Side chains at the interface of a minibinder and a CBM-cenC domain

A phenylalanine lay on a strand of the target, its ring within reach of a binder and an arginine just two positions along. The site around it mixed nonpolar side chains with further arginines, and loops carrying prolines and glutamines formed the rim.

The target was a CBM-cenC domain-containing protein from Planctomycetaceae: MLILLSLVLCAATSQAPQVVNADFETVDARSATPSGWLFTSLPGQSQLVSYQSLLEPEANGSRVLAIRIAADHPQQQVAYNAHQDLQGFEAGKTYRVSARVRTRSLQSLPMVVVQCLDQSTQKPLGFARSEQRELKQDLAEWETIQTVIQVPEGTATLRLRIGIPAEGNAGGTALIDDVQVAEVP

The starting design was a minibinder of 67 residues: MKKKKERILDVELQGIDFESVEEIFKLPKKVAEKAKKLGKIKRTKPVIFIDKESKSFLLFQRIYFED

This is the structural model for those sequences.
């Protein structure tokens, strides 16, 4: 009786959405990119950006995602990103989404973005994004970027994106690690 | 001007199933043209997240106005 109530309470505890390959340790053998992530490029211009899983000495020898913008990238207002659709979210819940970032020759703070979509109507229901900030110098130490979103009713897709703008960042690199999603009370 | 605080408009757009990437890159200019109704534009800072796999985009455009 009392034991059953305890089991129900434990079973009713919700979990934050799971980020597949959140630490970028798993590598797709064919592409050499982190498994479980999708990556953007422009049609016919895939050489203008690279996405790699790098073994980073300053991450204790662990792997990170590196997004590199070609040194000859034309002036275009595209942001290159890694993205995935999160599973296990609940409408009405509030989540903090974060990642650790470092930069090399980059003028813009990387951004984490969360997009809420209604599959049936193809209308965006909401989104959240981290701070848009220009950098005066590279982030030599890992810095946390984050955003908070309350998931609207009717959300069928919760899409996480982490990326950098190309304009002003030719030859720049973002290093990304430790993507986390946590429920905020 | 003498104002202490810049007038700023943040425009945030998203969409899916766009026909061409080139049309999405025209959006910052179209947004700026519409924003001229609110005042003289000093500068803009557009950022476009776009991907071909899901045919989705996000535009974040900050518009700074003259006083």
């Amino acid at each position: 009786m009392l034991i059953l109530l305890s089991l129900v309470l434990c079973a009713a505890t919700s979990q934050a959405p799971q980020v597949v390959n959140a630490d970028f340790e798993t590598v797709d053998a064919r592409s050499a990119t982190p498994s479980g992530w999708l990556f953007t490029s422009l049609p016919g211009q895939s050489q203008l950006v690279s996405y790699q899983s790098l073994l980073e000495p300053e991450a204790n020898g662990s792997r990170v995602l590196a997004i590199r913008i070609a040194a000859d990238h034309p002036q275009q207002q595209v942001a290159y990103n890694a993205h995935q659709d999160l599973q296990g979210f609940e409408a009405g819940k509030t989540y903090r989404v974060s990642a650790r970032v470092r930069t090399r020759s980059l003028q813009s703070l990387p951004m984490v973005v969360v997009q809420c979509l209604d599959q049936s109507t193809q209308k965006p229901l909401g989104f959240a994004r981290s701070e848009q900030r220009e950098l005066k110098q590279d982030l030599a130490e890992w810095e946390t970027i984050q955003t908070v979103i309350q998931v609207p009713e009717g959300t069928a897709t919760l899409r996480l994106r982490i990326g950098i703008p190309a304009e002003g960042n030719a030859g720049g690199t973002a290093l990304i690690d430790d993507v986390q999603v946590a429920e905020v009370p | 001007m003498k104002k202490k605080k810049e007038r700023i408009l943040d425009v945030e757009l998203q969409g899916i199933d766009f026909e061409s990437v080139e049309e999405i890159f025209k959006l910052p200019k179209k947004v700026a043209e519409k924003a001229k109704k609110l005042g003289k534009i000093k500068r803009t800072k557009p950022v476009i997240f776009i991907d071909k796999e899901s045919k989705s985009f996000l535009l974040f455009q900050r518009i700074y106005f003259e006083d």

Every structure and every verdict on binding here came from computed interfaces, with no experiment behind it.

The binder presented three strands and a helix. Its first strand crossed that phenylalanine, the target's Phe127, and met Arg129 nearby. Its second paired backbone to backbone with the target's Gln77 and Ala79, its third covered the target's Met111 and Val113, and its helix leaned on the target's Leu42 and Val78. Each round made swaps in the template, meaning the best binder so far, and was judged against it.

Round one, Phe60Asn, was predicted to be tolerated, with no real change. On the third strand, the ring had rested against the target's Met111, Val113, Phe127 and Arg129, whereas asparagine only grazed Arg129 and Gln132. Binder Leu58 lost its packing on the target's Gln115, but binder Phe57 gained a backbone hydrogen bond there, perhaps in compensation. The template kept its phenylalanine.

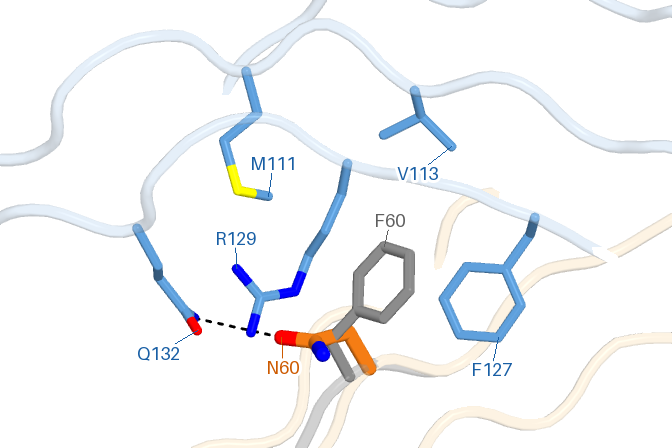
Phe60Asn is shown with the old side chain gray, the new one orange, and the target's Met111, Val113, Phe127, Arg129 and Gln132 blue. Here and below, any dashes link polar atoms that lie close in one sampled model; the text follows the consensus of the predictions, so the two can differ.

Round two, Pro28Val/Phe49Arg, was predicted to be severely damaging. Pro28 in the helix had touched the target's Gln77, and Phe49 on the second strand had nestled among the target's Ala79, Asn81, Val113 and Gly163. The variant could not be placed reliably. Burying a charge in that uncharged patch was a plausible cause, though the swaps were not separated.

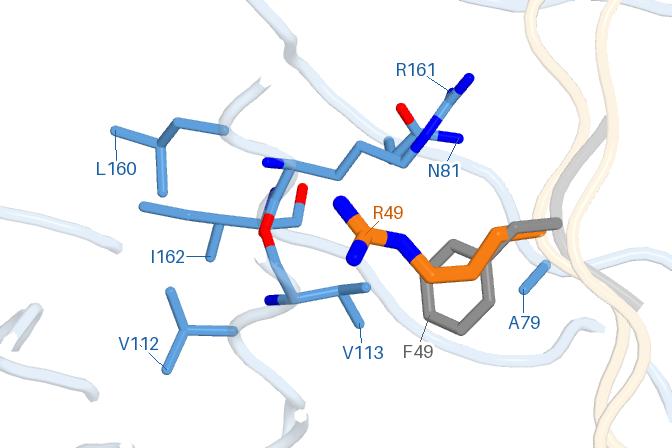
Phe49Arg is overlaid on the template's pose near the target's Ala79, Asn81 and Val113.

For Gln14Leu/Lys45Tyr, in round three, the prediction was strongly damaging. Gln14 on the first strand had lain against the target's Pro124 and Phe127 and hydrogen-bonded to the backbone of Gly126. Lys45 on the second had formed a salt bridge with the target's Glu134. No dependable complex emerged, possibly because leucine offered no polar tip and tyrosine no charge.

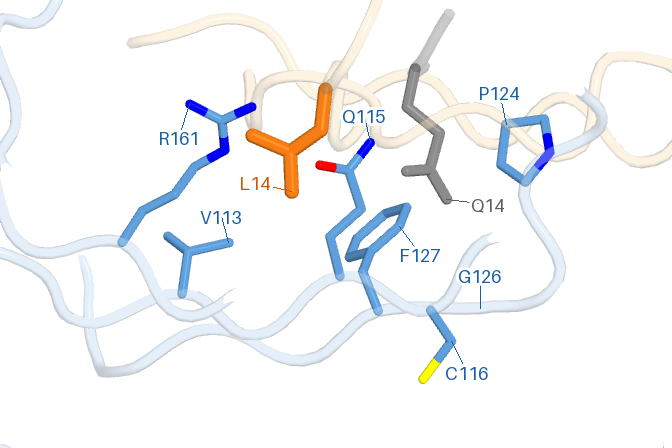
Gln14Leu is set on the template's pose beside the target's Pro124, Gly126 and Phe127.

Round four brought Phe49Met/Phe60Arg, also predicted to be highly damaging. Both rings that had met the target's Val113 were gone, and the binder's position became uncertain. Methionine may have filled the space poorly, or the new arginine may have been repelled by the target's Arg129.

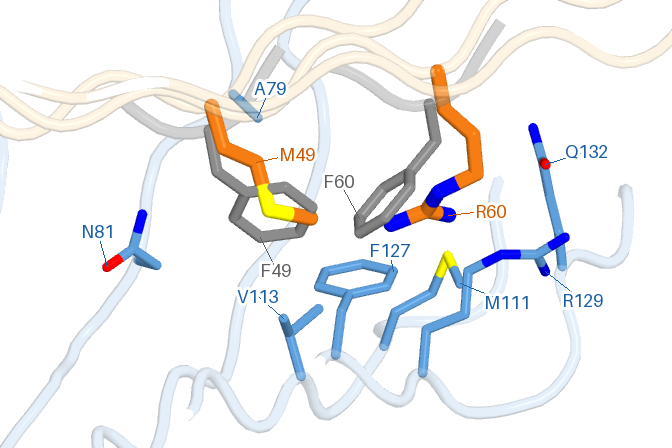
Phe49Met/Phe60Arg appears among the target's Ala79, Met111, Val113, Phe127 and Arg129.

In round five, Asp17Leu/Ser54Asp was computed to be severely damaging. These two loop residues had only brushed the target's Gln122 and Arg159, respectively. Such light contacts did not explain the loss, and the variant gave no trustworthy arrangement to inspect.

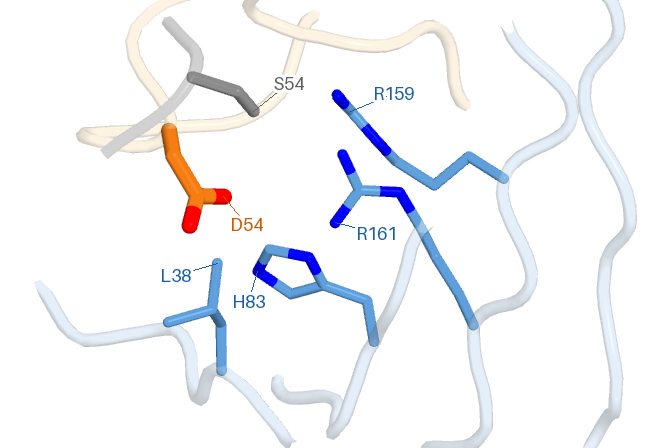
Ser54Asp is drawn with the target's His83, Arg159 and Arg161.

Glu12Asp/Ser54Glu, in round six, was predicted to be strongly damaging. Glu12 on the first strand had rested on the target's Phe127 and formed a salt bridge with Arg129. Aspartate kept that charge on a shorter arm, while glutamate added an acid near the target's Arg159. Neither change obviously explained why the modelled binder failed to settle.

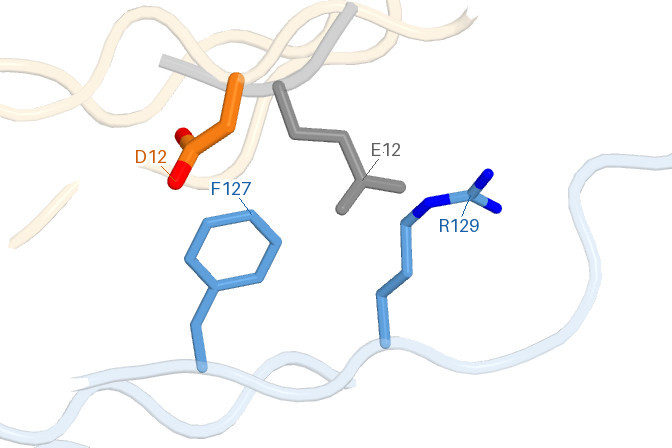
Glu12Asp is overlaid on the template's pose by the target's Phe127 and Arg129.

Round seven combined Gln14Leu/Ile48Asn, a pair predicted to be very damaging. Ile48 had supplied the backbone pairing with the target's Gln77 and Ala79, and its side chain leaned on Gln77. The new contacts were unclear. Asparagine, a poorer strand former, may have loosened the pairing, but the polar tip of binder Gln14 had gone too.

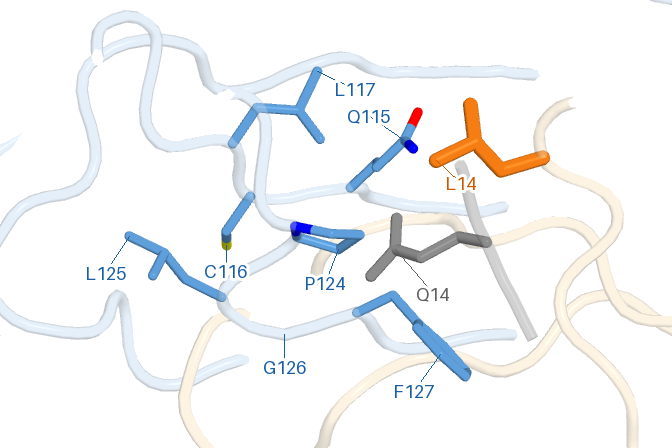
Gln14Leu sits on the template's pose near the target's Gln115, Pro124, Gly126 and Phe127.

With Leu13Ile/Ile16Asn, round eight was predicted to be tolerated and essentially neutral. Position 13 on the first strand made no lasting target contact in either form. Asn16 kept the isoleucine's contact with the target's Gln122 and added Pro124, suggesting that this rim accepted a polar group. Elsewhere, binder Phe60 slipped off the target's Met111. Neither swap was retained.

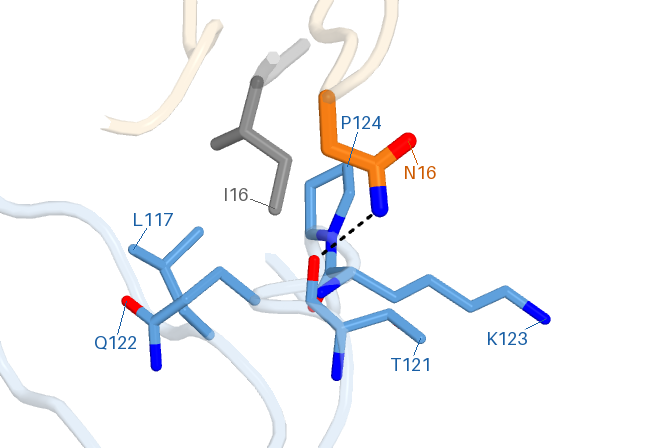
Ile16Asn is shown beside the target's Thr121, Gln122, Lys123 and Pro124.

Round nine, Glu12Asp/Lys52Pro, came out as severely damaging in the prediction. The acid facing the target's Arg129 was shortened, and proline restricted a loop where Lys52 had held no steady target contact. Without a credible complex, the cause stayed open.

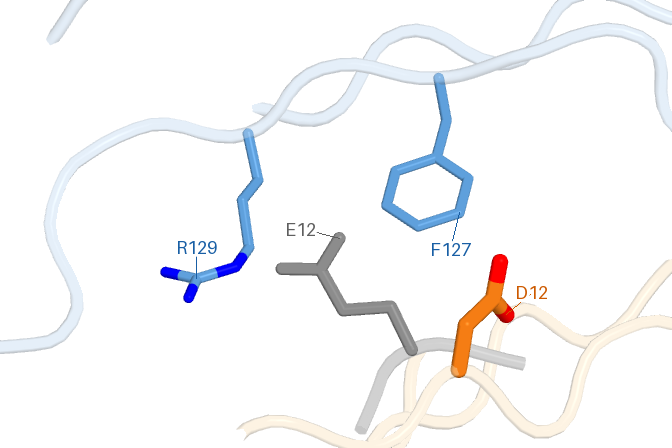
Glu12Asp is placed on the template's pose with the target's Phe127 and Arg129.

In round ten, Glu12Asp/Ile48Phe was likewise predicted to be highly damaging. A bulky ring in place of isoleucine might have crowded the strand pairing at the target's Gln77. However, the variant's placement was doubtful, and neither swap could take the blame alone.

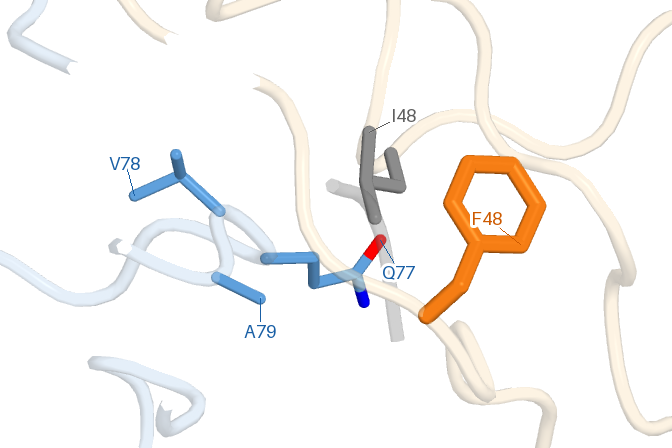
Ile48Phe is laid onto the template's pose along the target's Gln77, Val78 and Ala79.

Pro46Leu/Ile48Val, round eleven, was predicted to be damaging, though less drastically. Both original second-strand residues had pressed on the target's Gln77. Enlarging one and trimming the other may have spoiled that fit, but no reliable structure confirmed it.

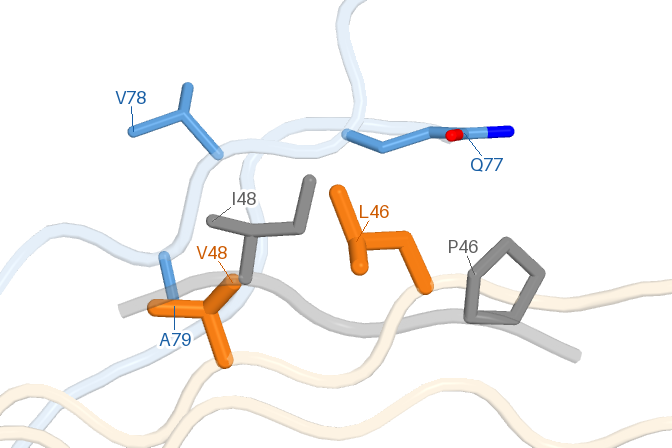
Pro46Leu/Ile48Val is overlaid on the template's pose by the target's Gln77, Val78 and Ala79.

For round twelve, Glu12Trp/Phe25Trp, the computed effect was severely damaging. One tryptophan removed the charge that had paired with the target's Arg129. The other enlarged a helix side chain seated on the target's Leu42 and Val78. Either could have left the binder without a clear seat. The starting design was still the template.

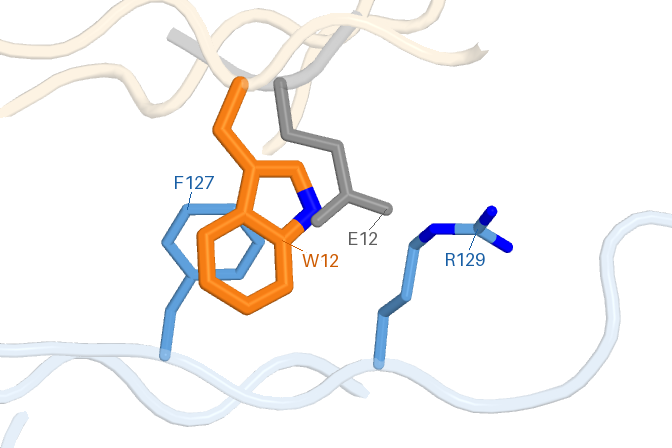
Glu12Trp is set on the template's pose against the target's Phe127 and Arg129.

Round thirteen, Pro46Ala, was predicted to be advantageous. Alanine kept the contact with the target's Gln77, and binder Phe25 now reached the target's Gln76 as well. Proline's ring constrained the backbone, so a small, freer residue may have let the second strand sit more comfortably. This variant became the template.

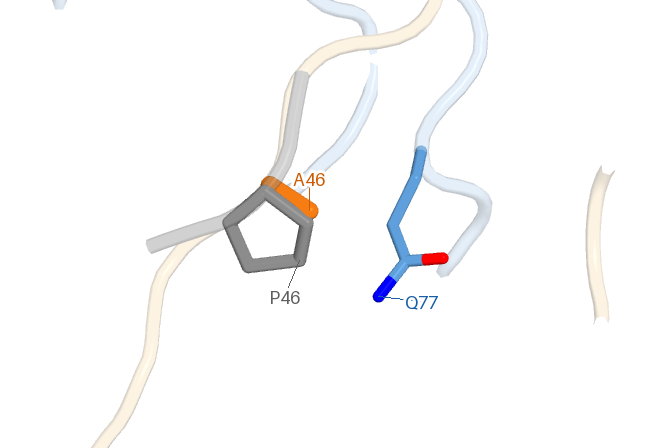
Pro46Ala is shown next to the target's Gln77.

Glu12Trp/Asp51Asn followed in round fourteen and was predicted to be strongly damaging. In this template, Asp51 on the second strand formed salt bridges with the target's Arg159 and Arg161, while binder Glu12 paired with the target's Arg129. No convincing complex remained. Withdrawing acids from these arginines probably hurt, although each swap's share was unknown.

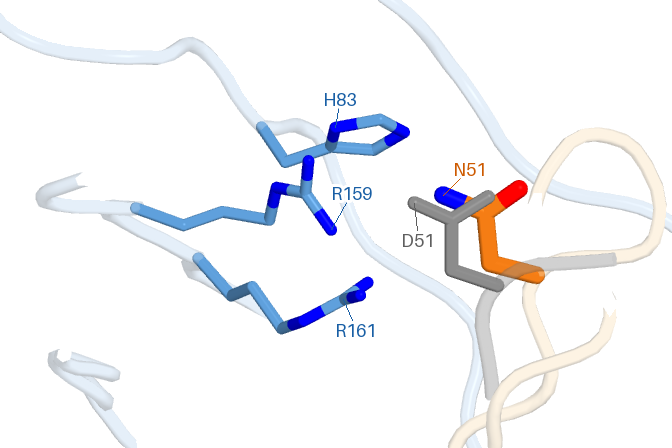
Asp51Asn appears with the target's His83, Arg159 and Arg161.

In round fifteen, Glu12Asp/Ser54Glu was predicted to be advantageous, and both swaps entered the template. Asp12 preserved the contacts with the target's Phe127 and Arg129, while Glu54 replaced serine's hydrogen bond to the target's Arg159 with a salt bridge. Binder Asp10 also paired with the target's Arg129, and binder Lys52 met the target's Pro43. Better charge matching was a likely reason. Yet the same pair had fared very badly in round six, when only Pro46Ala was missing, so its predicted effect depended on the background.

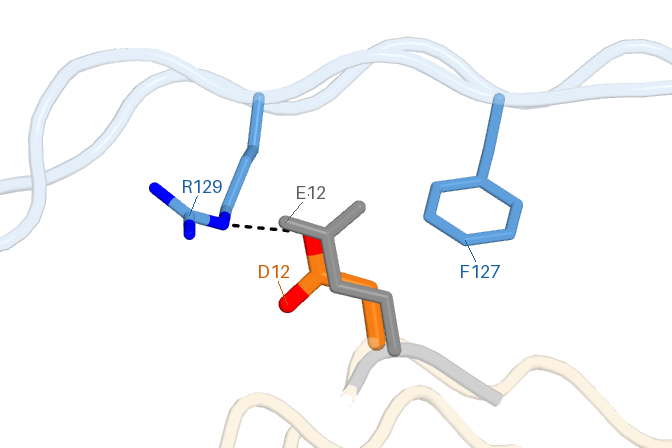
Glu12Asp is drawn beside the target's Phe127 and Arg129.

Phe49Gln, in round sixteen, was predicted to be severely damaging. The ring had lain on the target's Ala79, Asn81 and Val113, and with glutamine the binder could no longer be positioned with confidence. This lone swap tied the loss to position 49, suggesting that a flexible amide could not replace a broad aromatic face.

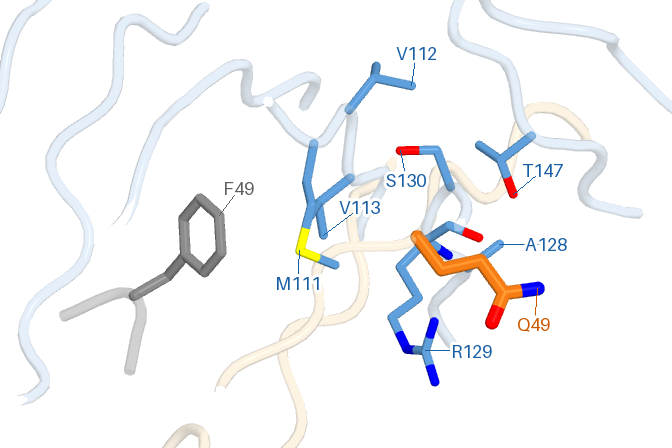
Phe49Gln is overlaid on the template's pose with the target's Met111, Val113 and Arg129.

Round seventeen brought Gln14Glu/Lys52Pro, predicted to be advantageous and carried forward. Glu14 stayed against the target's Pro124 and Phe127 and added a hydrogen bond to Gln115. Pro52 kept the lysine's contact with the target's Pro43. Binder Asp12 now also packed against the target's Arg129, and binder Asp51 against the target's Thr40 and Arg161. The new bond or a stiffer loop may have helped, though the same proline had belonged to a damaging pair in round nine.

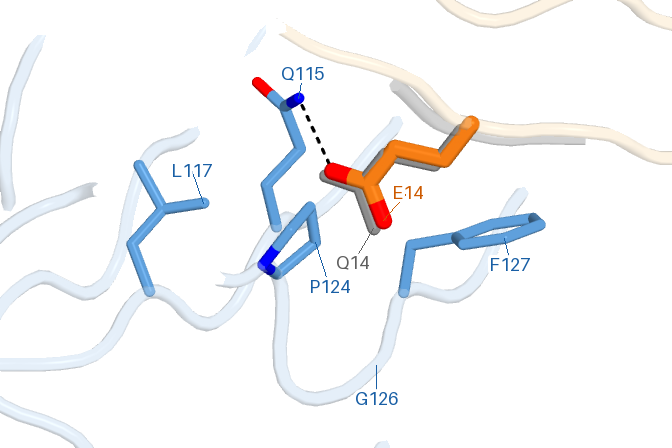
Gln14Glu is shown among the target's Gln115, Pro124, Gly126 and Phe127.

The best design overall carried Glu12Asp/Gln14Glu/Pro46Ala/Lys52Pro/Ser54Glu, and its confidently modelled interface ranked far above that of the start: MKKKKERILDVDLEGIDFESVEEIFKLPKKVAEKAKKLGKIKRTKAVIFIDPEEKSFLLFQRIYFED

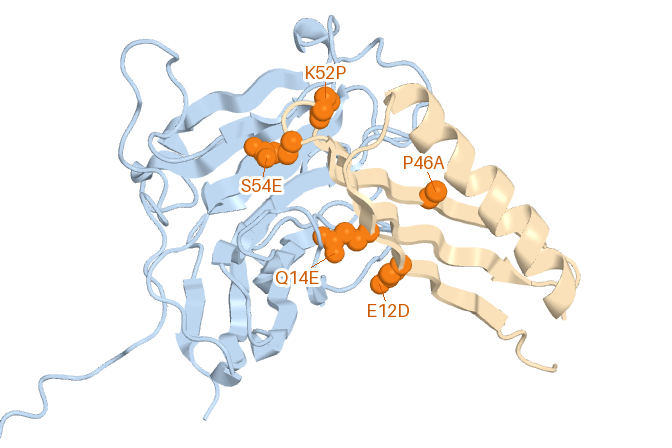
The whole final complex is shown with the target pale blue, the binder pale orange, and side chains that differ from the start as orange spheres.

What, then, did this target want? The predictions favored phenylalanine at binder position 49, over the target's Ala79, Asn81 and Val113. Beside it they favored a paired strand, with isoleucine at 48 and a small alanine at 46. Binder Phe25, Leu58 and Phe60 extended the nonpolar cover, although the ring at 60 was replaceable by asparagine in the starting design.

Around that core they favored acids: binder Asp10 and Asp12 at the target's Arg129, binder Asp51 at its Arg161, and binder Glu14 at its Gln115. The binder's loop accommodated Pro52 and Glu54, although the latter's salt bridge did not persist in the final model. The predictions argued against replacing Phe49 and, less firmly because those swaps came in pairs, against changing Ile48, putting leucine at 14, or removing the charges at 12 and 51.